Editing a nanobody against an AraC-type DNA-binding domain

The target was an AraC-type DNA-binding domain-containing protein from Eubacteriales, possibly just one domain of it: MIEKTIGRMPAPGEAVTSGTGRKNSAGTYIVRKAVKYIQENYRNRLTLAVVAEQLFVSQWHLSKLINWYTGNSFSELLNQVRIEEARKLLKDPKRRVGDIAVEVGFSDSAHFCHVFKRQIGISAGEYRNRVMKGLIDEESEEV

The starting nanobody, numbered sequentially like the target, was: EVQLVESGGGLVQAGGSLRLSCVASGIDLDDKLMAWYRQPPGNERDWVATILSTVTNSADSVKGRFTVSRDNAKNTLYLQMNSLEPEDTATYYCWDFESRIWGQGTLVTVSS

In silico complex, binder last:
Amino acid sequence: MIEKTIGRMPAPGEAVTSGTGRKNSAGTYIVRKAVKYIQENYRNRLTLAVVAEQLFVSQWHLSKLINWYTGNSFSELLNQVRIEEARKLLKDPKRRVGDIAVEVGFSDSAHFCHVFKRQIGISAGEYRNRVMKGLIDEESEEV
Amino acid sequence: EVQLVESGGGLVQAGGSLRLSCVASGIDLDDKLMAWYRQPPGNERDWVATILSTVTNSADSVKGRFTVSRDNAKNTLYLQMNSLEPEDTATYYCWDFESRIWGQGTLVTVSS
């Protein structure tokens, strides 16, 4: 039985063959820069094409690197950044959930709610409720 | 020299929770691409979860149950494991994509 079949899973994001002298970090650097660019620009309409142009790589190349190194599509990556920022805004009780969705870059609040629940595991409204209660509930249950 | 040290493993009943830690030295974790892998007894290492900055992804088999996070102040990567199943029994490793370094692993055993 051959142990080194094509079904042997390498580490996610391993794009470099061994022994070439190439720096293994080139692909990770591009993906890190992509995430940084997304974190700085997530509020706007942002496409794979725009990010790829900023990083001087083809869309196909960037898409492959993101998937290989993170296991995400570009849209999943963008949504994750937007949802993380939405979590911060949900701590402010004066901001309506629908307004937060628009502020973090979603054009459709229904899509925002779906993505939020899928990523966080609970709705945005329930998340807010738990944040407002969590400090009190956690401290009252201290054992 | 880059070192990764996993801890937090142990014996836990099915349905239980466990939080693993991976403390890094010789490297700042900040925005680096890091991952958790696991090696079930007698099997090859399988990918569990990846983190880059605040962006994460996880294997379908653990999605919704396991959460990867990091604390840059403590230079530590975490894996929160909830709703554990006997199939989650494995030695868990953290991985640094840039330096290509594994930690020594921490054993998690989930009893039925």
């Amino acid at each position: 039985m051959i142990e080194k079949t094509i079904g042997r899973m390498p580490a996610p994001g391993e794009a470099v063959t061994s022994g070439t002298g190439r720096k293994n970090s080139a692909g990770t650097y591009i993906v890190r820069k992509a995430v940084k660019y997304i974190q700085e620009n997530y509020r706007n309409r942002l496409t794979l094409a725009v990010v790829a142009e900023q990083l001087f790589v083809s869309q196909w190349h960037l898409s492959k690197l993101i998937n290989w190194y993170t296991g995400n599509s570009f849209s999943e990556l963008l949504n994750q950044v937007r949802i993380e920022e939405a979590r911060k805004l949900l701590k402010d009780p004066k901001r309506r959930v629908g307004d937060i969705a628009v502020e973090v870059g979603f054009s459709d609040s229904a899509h925002f709610c779906h993505v939020f629940k899928r990523q966080i595991g609970i709705s945005a409204g329930e998340y807010r409720n738990r944040v407002m209660k969590g400090l009190i509930d956690e401290e009252s249950e201290e054992v | 020299e880059v070192q990764l040290v996993e801890s937090g493993g142990g014996l836990v009943q099915a349905g239980g929770s466990l939080r693993l830690s991976c403390v890094a030295s010789g490297i700042d974790l900040d925005d680096k691409l890091m991952a958790w892998y696991r090696q079930p007894p007698g099997n090859e290492r399988d990918w569990v979860a990846t983190i880059l900055s605040t962006v994460t992804n996880s294997a379908d088999s653990v999605k919704g149950r396991f959460t990867v996070s990091r604390d840059n102040a403590k230079n530590t990567l975490y894996l929160q494991m909830n709703s554990l199943e006997p199939e989650d029994t494995a030695t868990y490793y953290c991985w640094d994509f840039e330096s290509r370094i594994w930690g020594q692993g921490t054993l998690v055993t989930v009893s039925s």

All structures here were computed, and every verdict on binding was a prediction from a modelled interface, not a measurement.

Step 1. The first edit was T to V at position 54, in the binder's CDR2, where threonine rested against target E84. The modelled interface improved, and this design became the parent, the base for further edits. The pose shifted, and valine lay against target V81 as well as E84. Trading a hydroxyl for a methyl group probably suited this partly nonpolar stretch of helix.

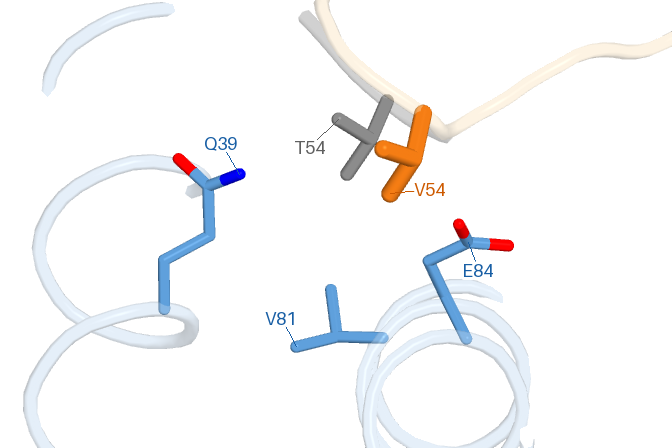
T to V at position 54 beside target Q39, V81 and E84, with the old side chain gray, the new one orange and target residues blue. In every panel, a dashed line is a polar contact in that particular model; some don't hold up in repeat predictions, and the text doesn't count them.

Step 2. Two edits came together, L to F at position 33 in CDR1 and N to E at position 57 in CDR2. The leucine had touched target T28 and Y69, while the asparagine had hydrogen-bonded to the backbone of target T70 and G71. Predicted affinity fell sharply, and the parent stayed. The variant could not be placed reliably on the target. Extra bulk or a new charge might have been responsible, but the effects could not be separated.

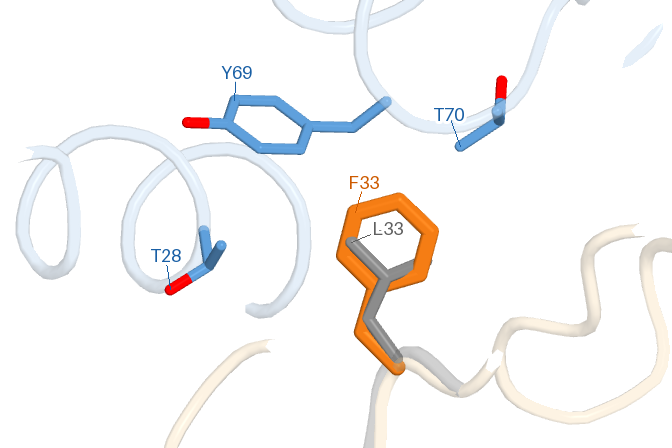
L to F at position 33, laid onto the parent's pose, with target T28, Y69 and T70.

Step 3. In CDR3, the edit was E to D at position 98, where glutamate formed a salt bridge with target R32. The variant was predicted to bind more tightly and became the parent. Aspartate kept the bridge and added a hydrogen bond to target T28, although the backbone of binder D31 lost its bond to target R32. The shorter side chain apparently held its carboxylate within reach of both partners.

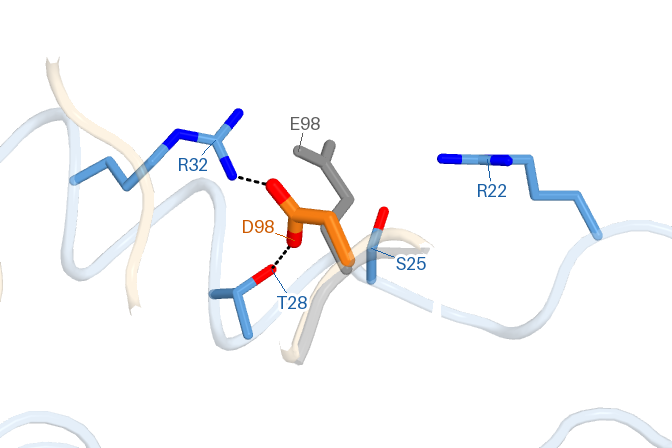
E to D at position 98, the old binder laid onto the new pose, with target R22, S25, T28 and R32.

Step 4. Next came S to A at position 53, a CDR2 serine that hydrogen-bonded to target Q39. The edit was expected to hurt and was dropped. In a shifted pose, alanine only grazed target V35 and Q39. Losing the hydroxyl, and with it the bond to the glutamine's amide, was the likely cost.

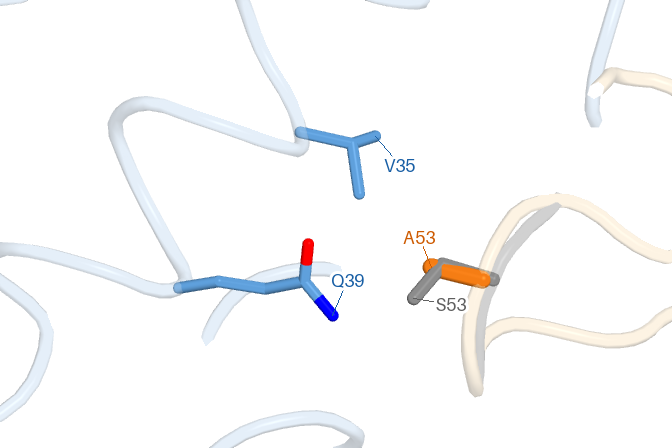
S to A at position 53, with target V35 and Q39.

Step 5. This step paired V to I at position 54 with D to E at position 98. The valine had touched target V81 and E84, and the aspartate had bonded to target T28 and R32. The modelled interface deteriorated, so neither edit was kept. Isoleucine retained valine's contacts and also reached target V143, but glutamate made only slight contact with R32. Undoing step 3 plausibly explained the loss, leaving isoleucine's own effect unknown.

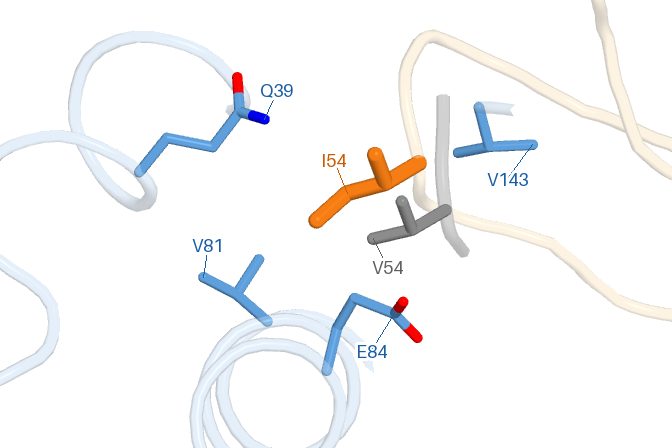
V to I at position 54, with target Q39, V81, E84 and V143.

Step 6. The edit was T to S at position 50 in CDR2, where threonine brushed target M9, Y69 and T70. This variant was predicted to bind more weakly and was set aside. Serine kept only a faint contact with M9, and binder W95 came away from target P12. Threonine's methyl group may have filled useful space despite its light contacts.

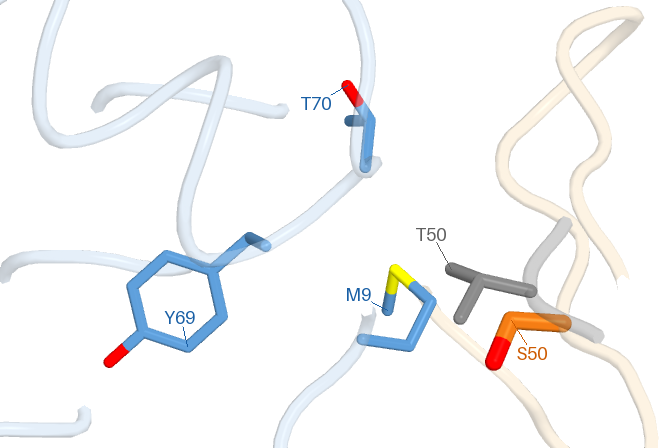
T to S at position 50, with target M9, Y69 and T70.

Step 7. Both edits lay in CDR2: V to I at position 55 and N to D at position 57. The valine had sat against target L77 and Q80, and the asparagine had bonded to the backbone of target T70 and G71. The pair was predicted to be severely damaging and was discarded. No dependable pose emerged. Aspartate's side chain could not donate hydrogen bonds to backbone carbonyls, and isoleucine needed more room, so either might have contributed.

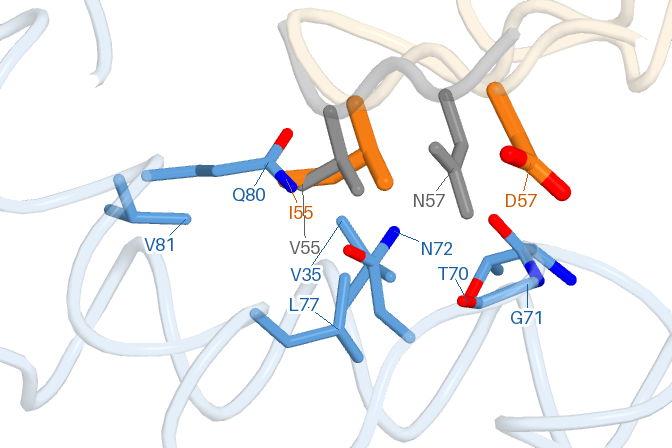
V to I at position 55 and N to D at position 57, with target V35, T70, G71, N72, L77, Q80 and V81.

Step 8. Back in CDR3, the edit was F to Y at position 97, whose ring leaned on target Y69. Predicted affinity rose, and tyrosine joined the parent. The ring still met Y69, but the pose shifted: binder Y37 gained target M9, binder W47 moved from M9 to target P12, and binder W95 and W102 left P12. The added hydroxyl showed no hydrogen bond to the target, so the contacts offered no clear explanation.

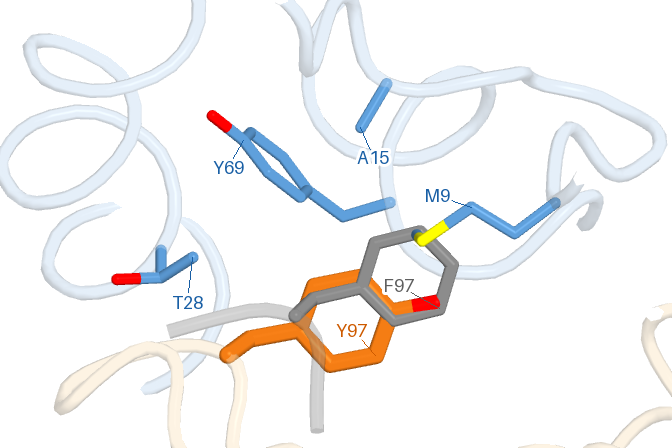
F to Y at position 97, with target M9, A15, T28 and Y69.

Step 9. V to F at position 55 came with R to L at position 100 in CDR3. The valine had touched target L77 and Q80, and the arginine had hydrogen-bonded to the backbone of target G21. The modelled interface deteriorated greatly, and the parent stood. The binder adopted a different pose, with phenylalanine against target Q80 and Q119 and leucine against target R32. An oversized ring, the lost arginine bond, or both could have disfavored the earlier arrangement.

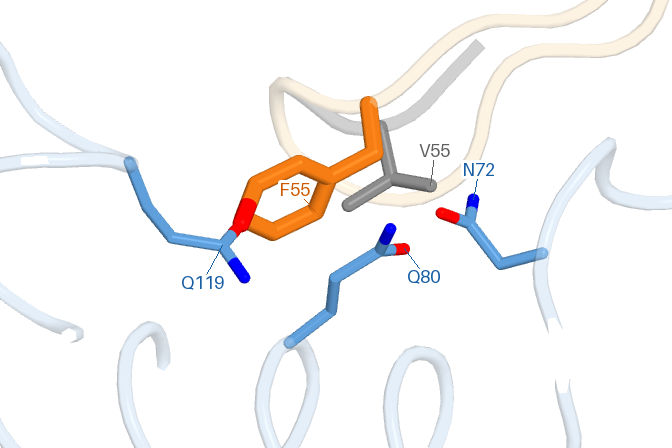
V to F at position 55, the old binder laid onto the new pose, with target N72, Q80 and Q119.

Step 10. S to A at position 53 came up again, now in the parent carrying Y97, where serine still bonded to target Q39. Predicted affinity fell, and serine was retained. The pose shifted, leaving alanine in marginal contact with target V35. The same result in two backgrounds strengthened the inference that this hydrogen bond mattered.

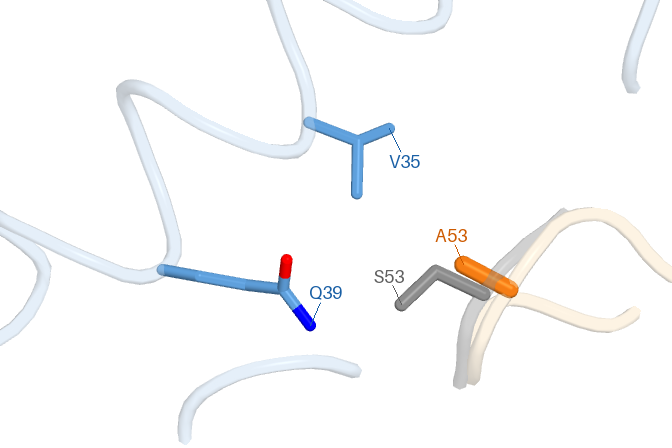
S to A at position 53, beside target V35 and Q39.

Step 11. In CDR1, the edit was K to H at position 32, where the binder's lysine sat near another positive charge, target R32. The variant was predicted to bind more weakly and was not kept. Histidine scarcely reached R32. As the pose shifted, binder Y37 traded target M9 for P12, binder W47 lost P12, and binder D98 settled against R32. Any relief of charge repulsion seemed to be outweighed, though the contacts did not show by what.

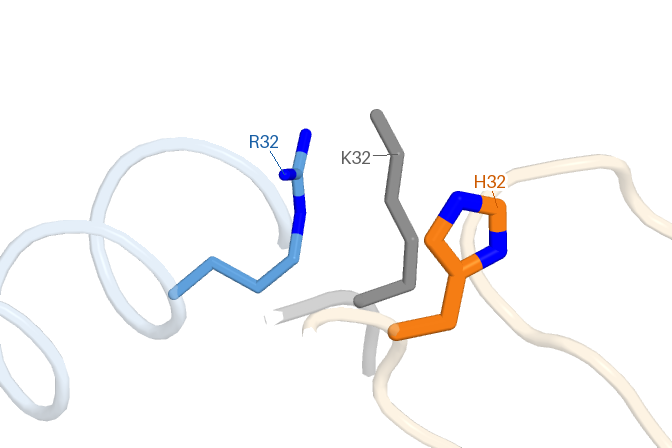
K to H at position 32, with target R32.

Step 12. The next edit was L to N at position 52, a CDR2 leucine nestled against V31, R32 and V35 on a target helix. Predicted affinity fell steeply, so leucine stayed. The variant had no trustworthy placement from which to read contacts. A shorter, polar amide was probably a poor match for a surface made of two valines and an arginine's hydrocarbon stem.

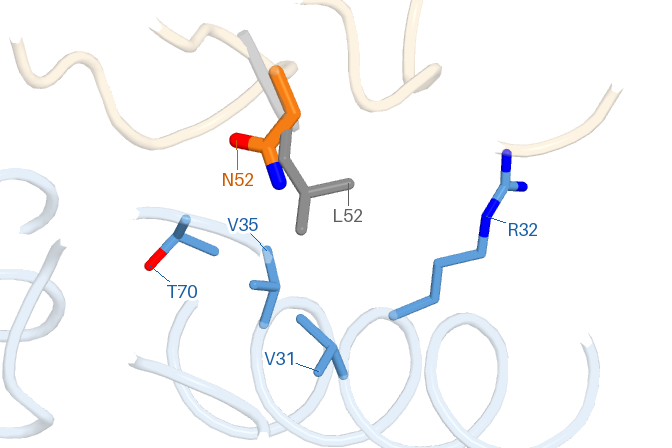
L to N at position 52, with target V31, R32, V35 and T70.

Step 13. R to S at position 100 replaced the arginine that lay against target G21 and bonded to its backbone. This edit was expected to hurt and was left behind. Serine found no lasting partner on the target, although the shifted pose brought binder L33 onto target T28 and binder N57 onto target G71. Arginine's length was probably what let it reach the target loop.

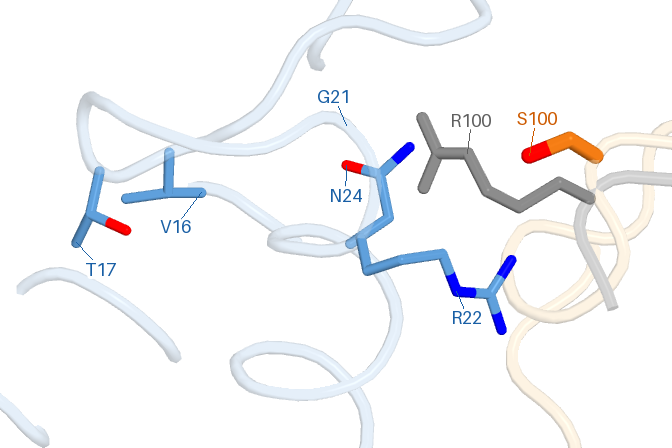
R to S at position 100, with target V16, T17, G21, R22 and N24.

Step 14. This step combined N to S at position 57 and Y to F at position 97. The asparagine had bonded to the backbone of target T70 and G71, and the tyrosine had touched target Y69. The variant was predicted to bind far more weakly, and both edits were dropped. Serine kept the T70 bond but merely rested on G71, while phenylalanine stayed on Y69. Among other changes in the shifted pose, binder V54 lost target V81 and binder V55 lost target Q80. Reversing step 8 probably contributed, and looser CDR2 packing may have added to the cost.

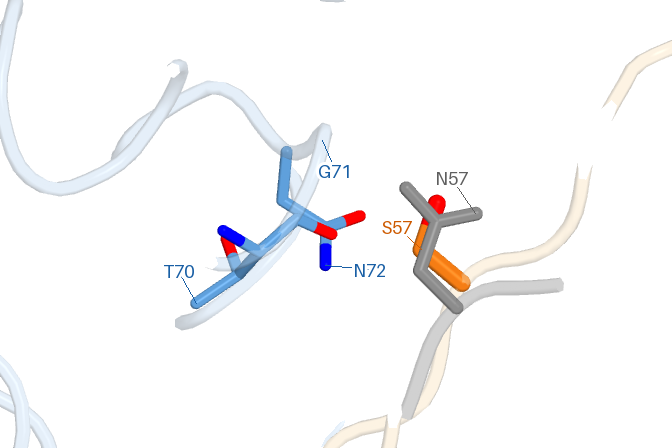
N to S at position 57, with target T70, G71 and N72.

Step 15. S to A at position 53 was joined by V to H at position 55. The serine had bonded to target Q39, and the valine had met target L77 and Q80. Together the edits were predicted to be highly damaging, and the parent remained. The binder's position on the target was left uncertain. Alanine had already been unfavorable alone, and a polar ring beside L77 may have compounded the loss.

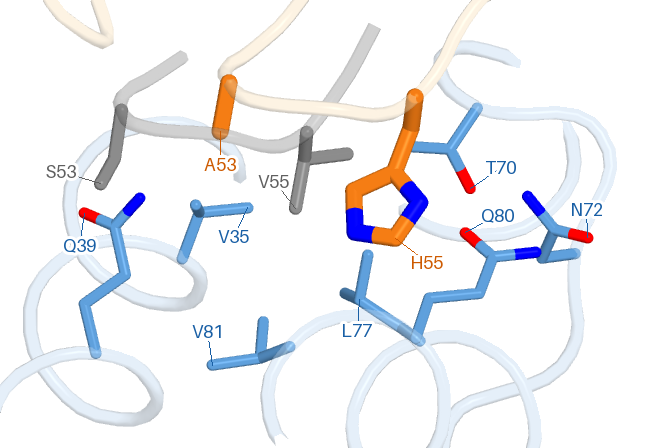
V to H at position 55 and S to A at position 53, with target V35, Q39, T70, N72, L77, Q80 and V81.

Step 16. The edit was Y to E at position 97, where the binder's tyrosine lay against target Y69. The modelled interface deteriorated, and tyrosine stayed. Glutamate touched target T28 and Y69 in a shifted pose, while binder R100 gained target N24 and binder W47 lost target P12. A flexible, charged chain was probably a poorer partner for Y69 than an aromatic ring.

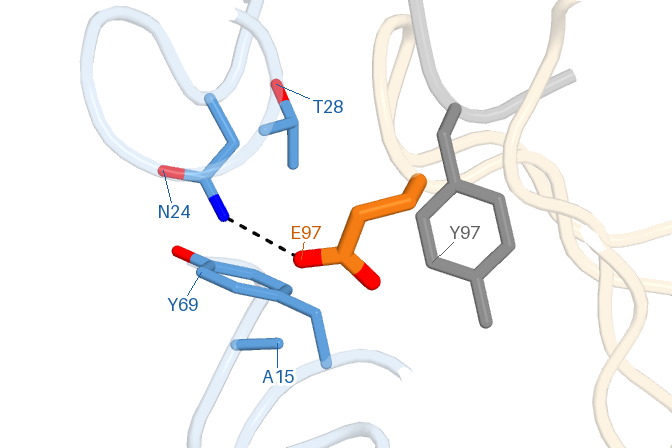
Y to E at position 97, with target A15, N24, T28 and Y69.

Step 17. Y to Q at position 97 put a neutral amide in place of the same ring on target Y69. Predicted affinity fell, leaving the parent unchanged. The pose shifted, glutamine lay against target T28 instead of Y69, and binder Y37 lost target M9. Since both neutral and charged replacements fell short, the missing ring seemed a likelier cause than charge alone.

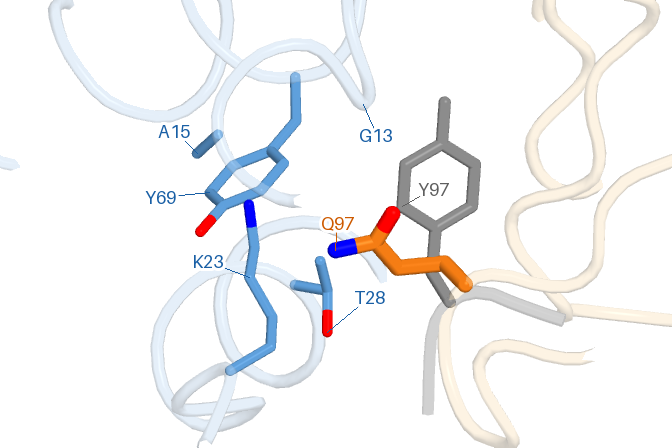
Y to Q at position 97, with target G13, A15, K23, T28 and Y69.

Step 18. Two CDR2 neighbours changed, T to K at position 56 and N to G at position 57. The threonine's backbone had bonded to target Q80, and the asparagine had bonded to the backbone of target T70 and G71. The pair was predicted to be advantageous and was kept. Lysine's backbone bonded to target N72 and Q80, while its side chain lay along target V143 and bonded to that residue's backbone. Glycine only skimmed target T70 and N72. The shifted pose added a salt bridge from binder R19 to target E142 and set binder L33 and W47 against target T28 and T70, respectively. Binder V55 lost Q80, and binder D98 lost its bond to T28. Engaging the target's acidic tail may have outweighed these losses, but neither edit could be credited alone.

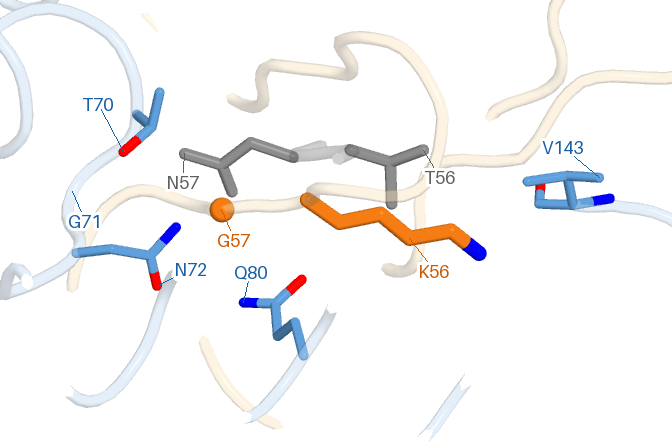
T to K at position 56 and N to G at position 57, with target T70, G71, N72, Q80 and V143.

The best design came from step 18, carried the new residues V54, K56, G57, Y97 and D98, and was predicted to bind far more tightly than the start, with a confidently modelled interface: EVQLVESGGGLVQAGGSLRLSCVASGIDLDDKLMAWYRQPPGNERDWVATILSVVKGSADSVKGRFTVSRDNAKNTLYLQMNSLEPEDTATYYCWDYDSRIWGQGTLVTVSS

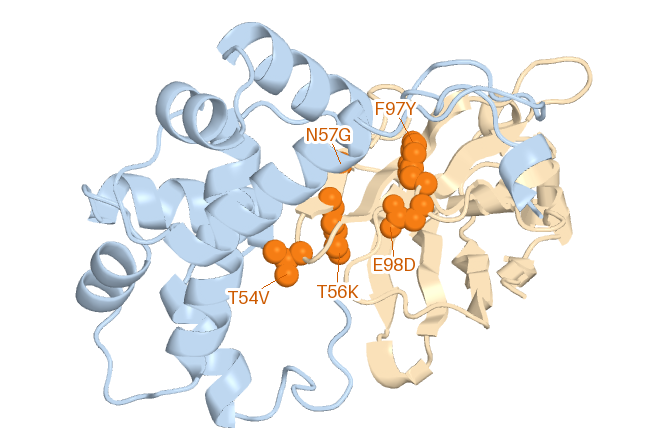
The whole final complex, with the target pale blue, the binder pale orange and side chains that differ from the start as orange spheres.

Overall, the predictions favored a CDR2 fitted to the target's helices: a nonpolar L52 against target V31, R32 and V35, a hydroxyl on S53 for target Q39, and threonine over serine at position 50, near target Y69 and T70. Compact valines served at position 54, against target V81 and E84, and at position 55, against target V35 and L77. Binder K56 and G57 were favored as a pair, in a pose where lysine reached target V143 and framework R19 met target E142.

In CDR3, the predictions favored tyrosine at position 97 for target Y69, a short acid at position 98 for target R32, and arginine at position 100, although its loop contact was absent from the final interface. They argued against asparagine at position 52, removing the S53 hydroxyl or the Y97 ring, and swapping binder K32 for histidine. Larger residues at position 55 and acids at position 57 also looked risky, though these were only ever tried alongside other edits.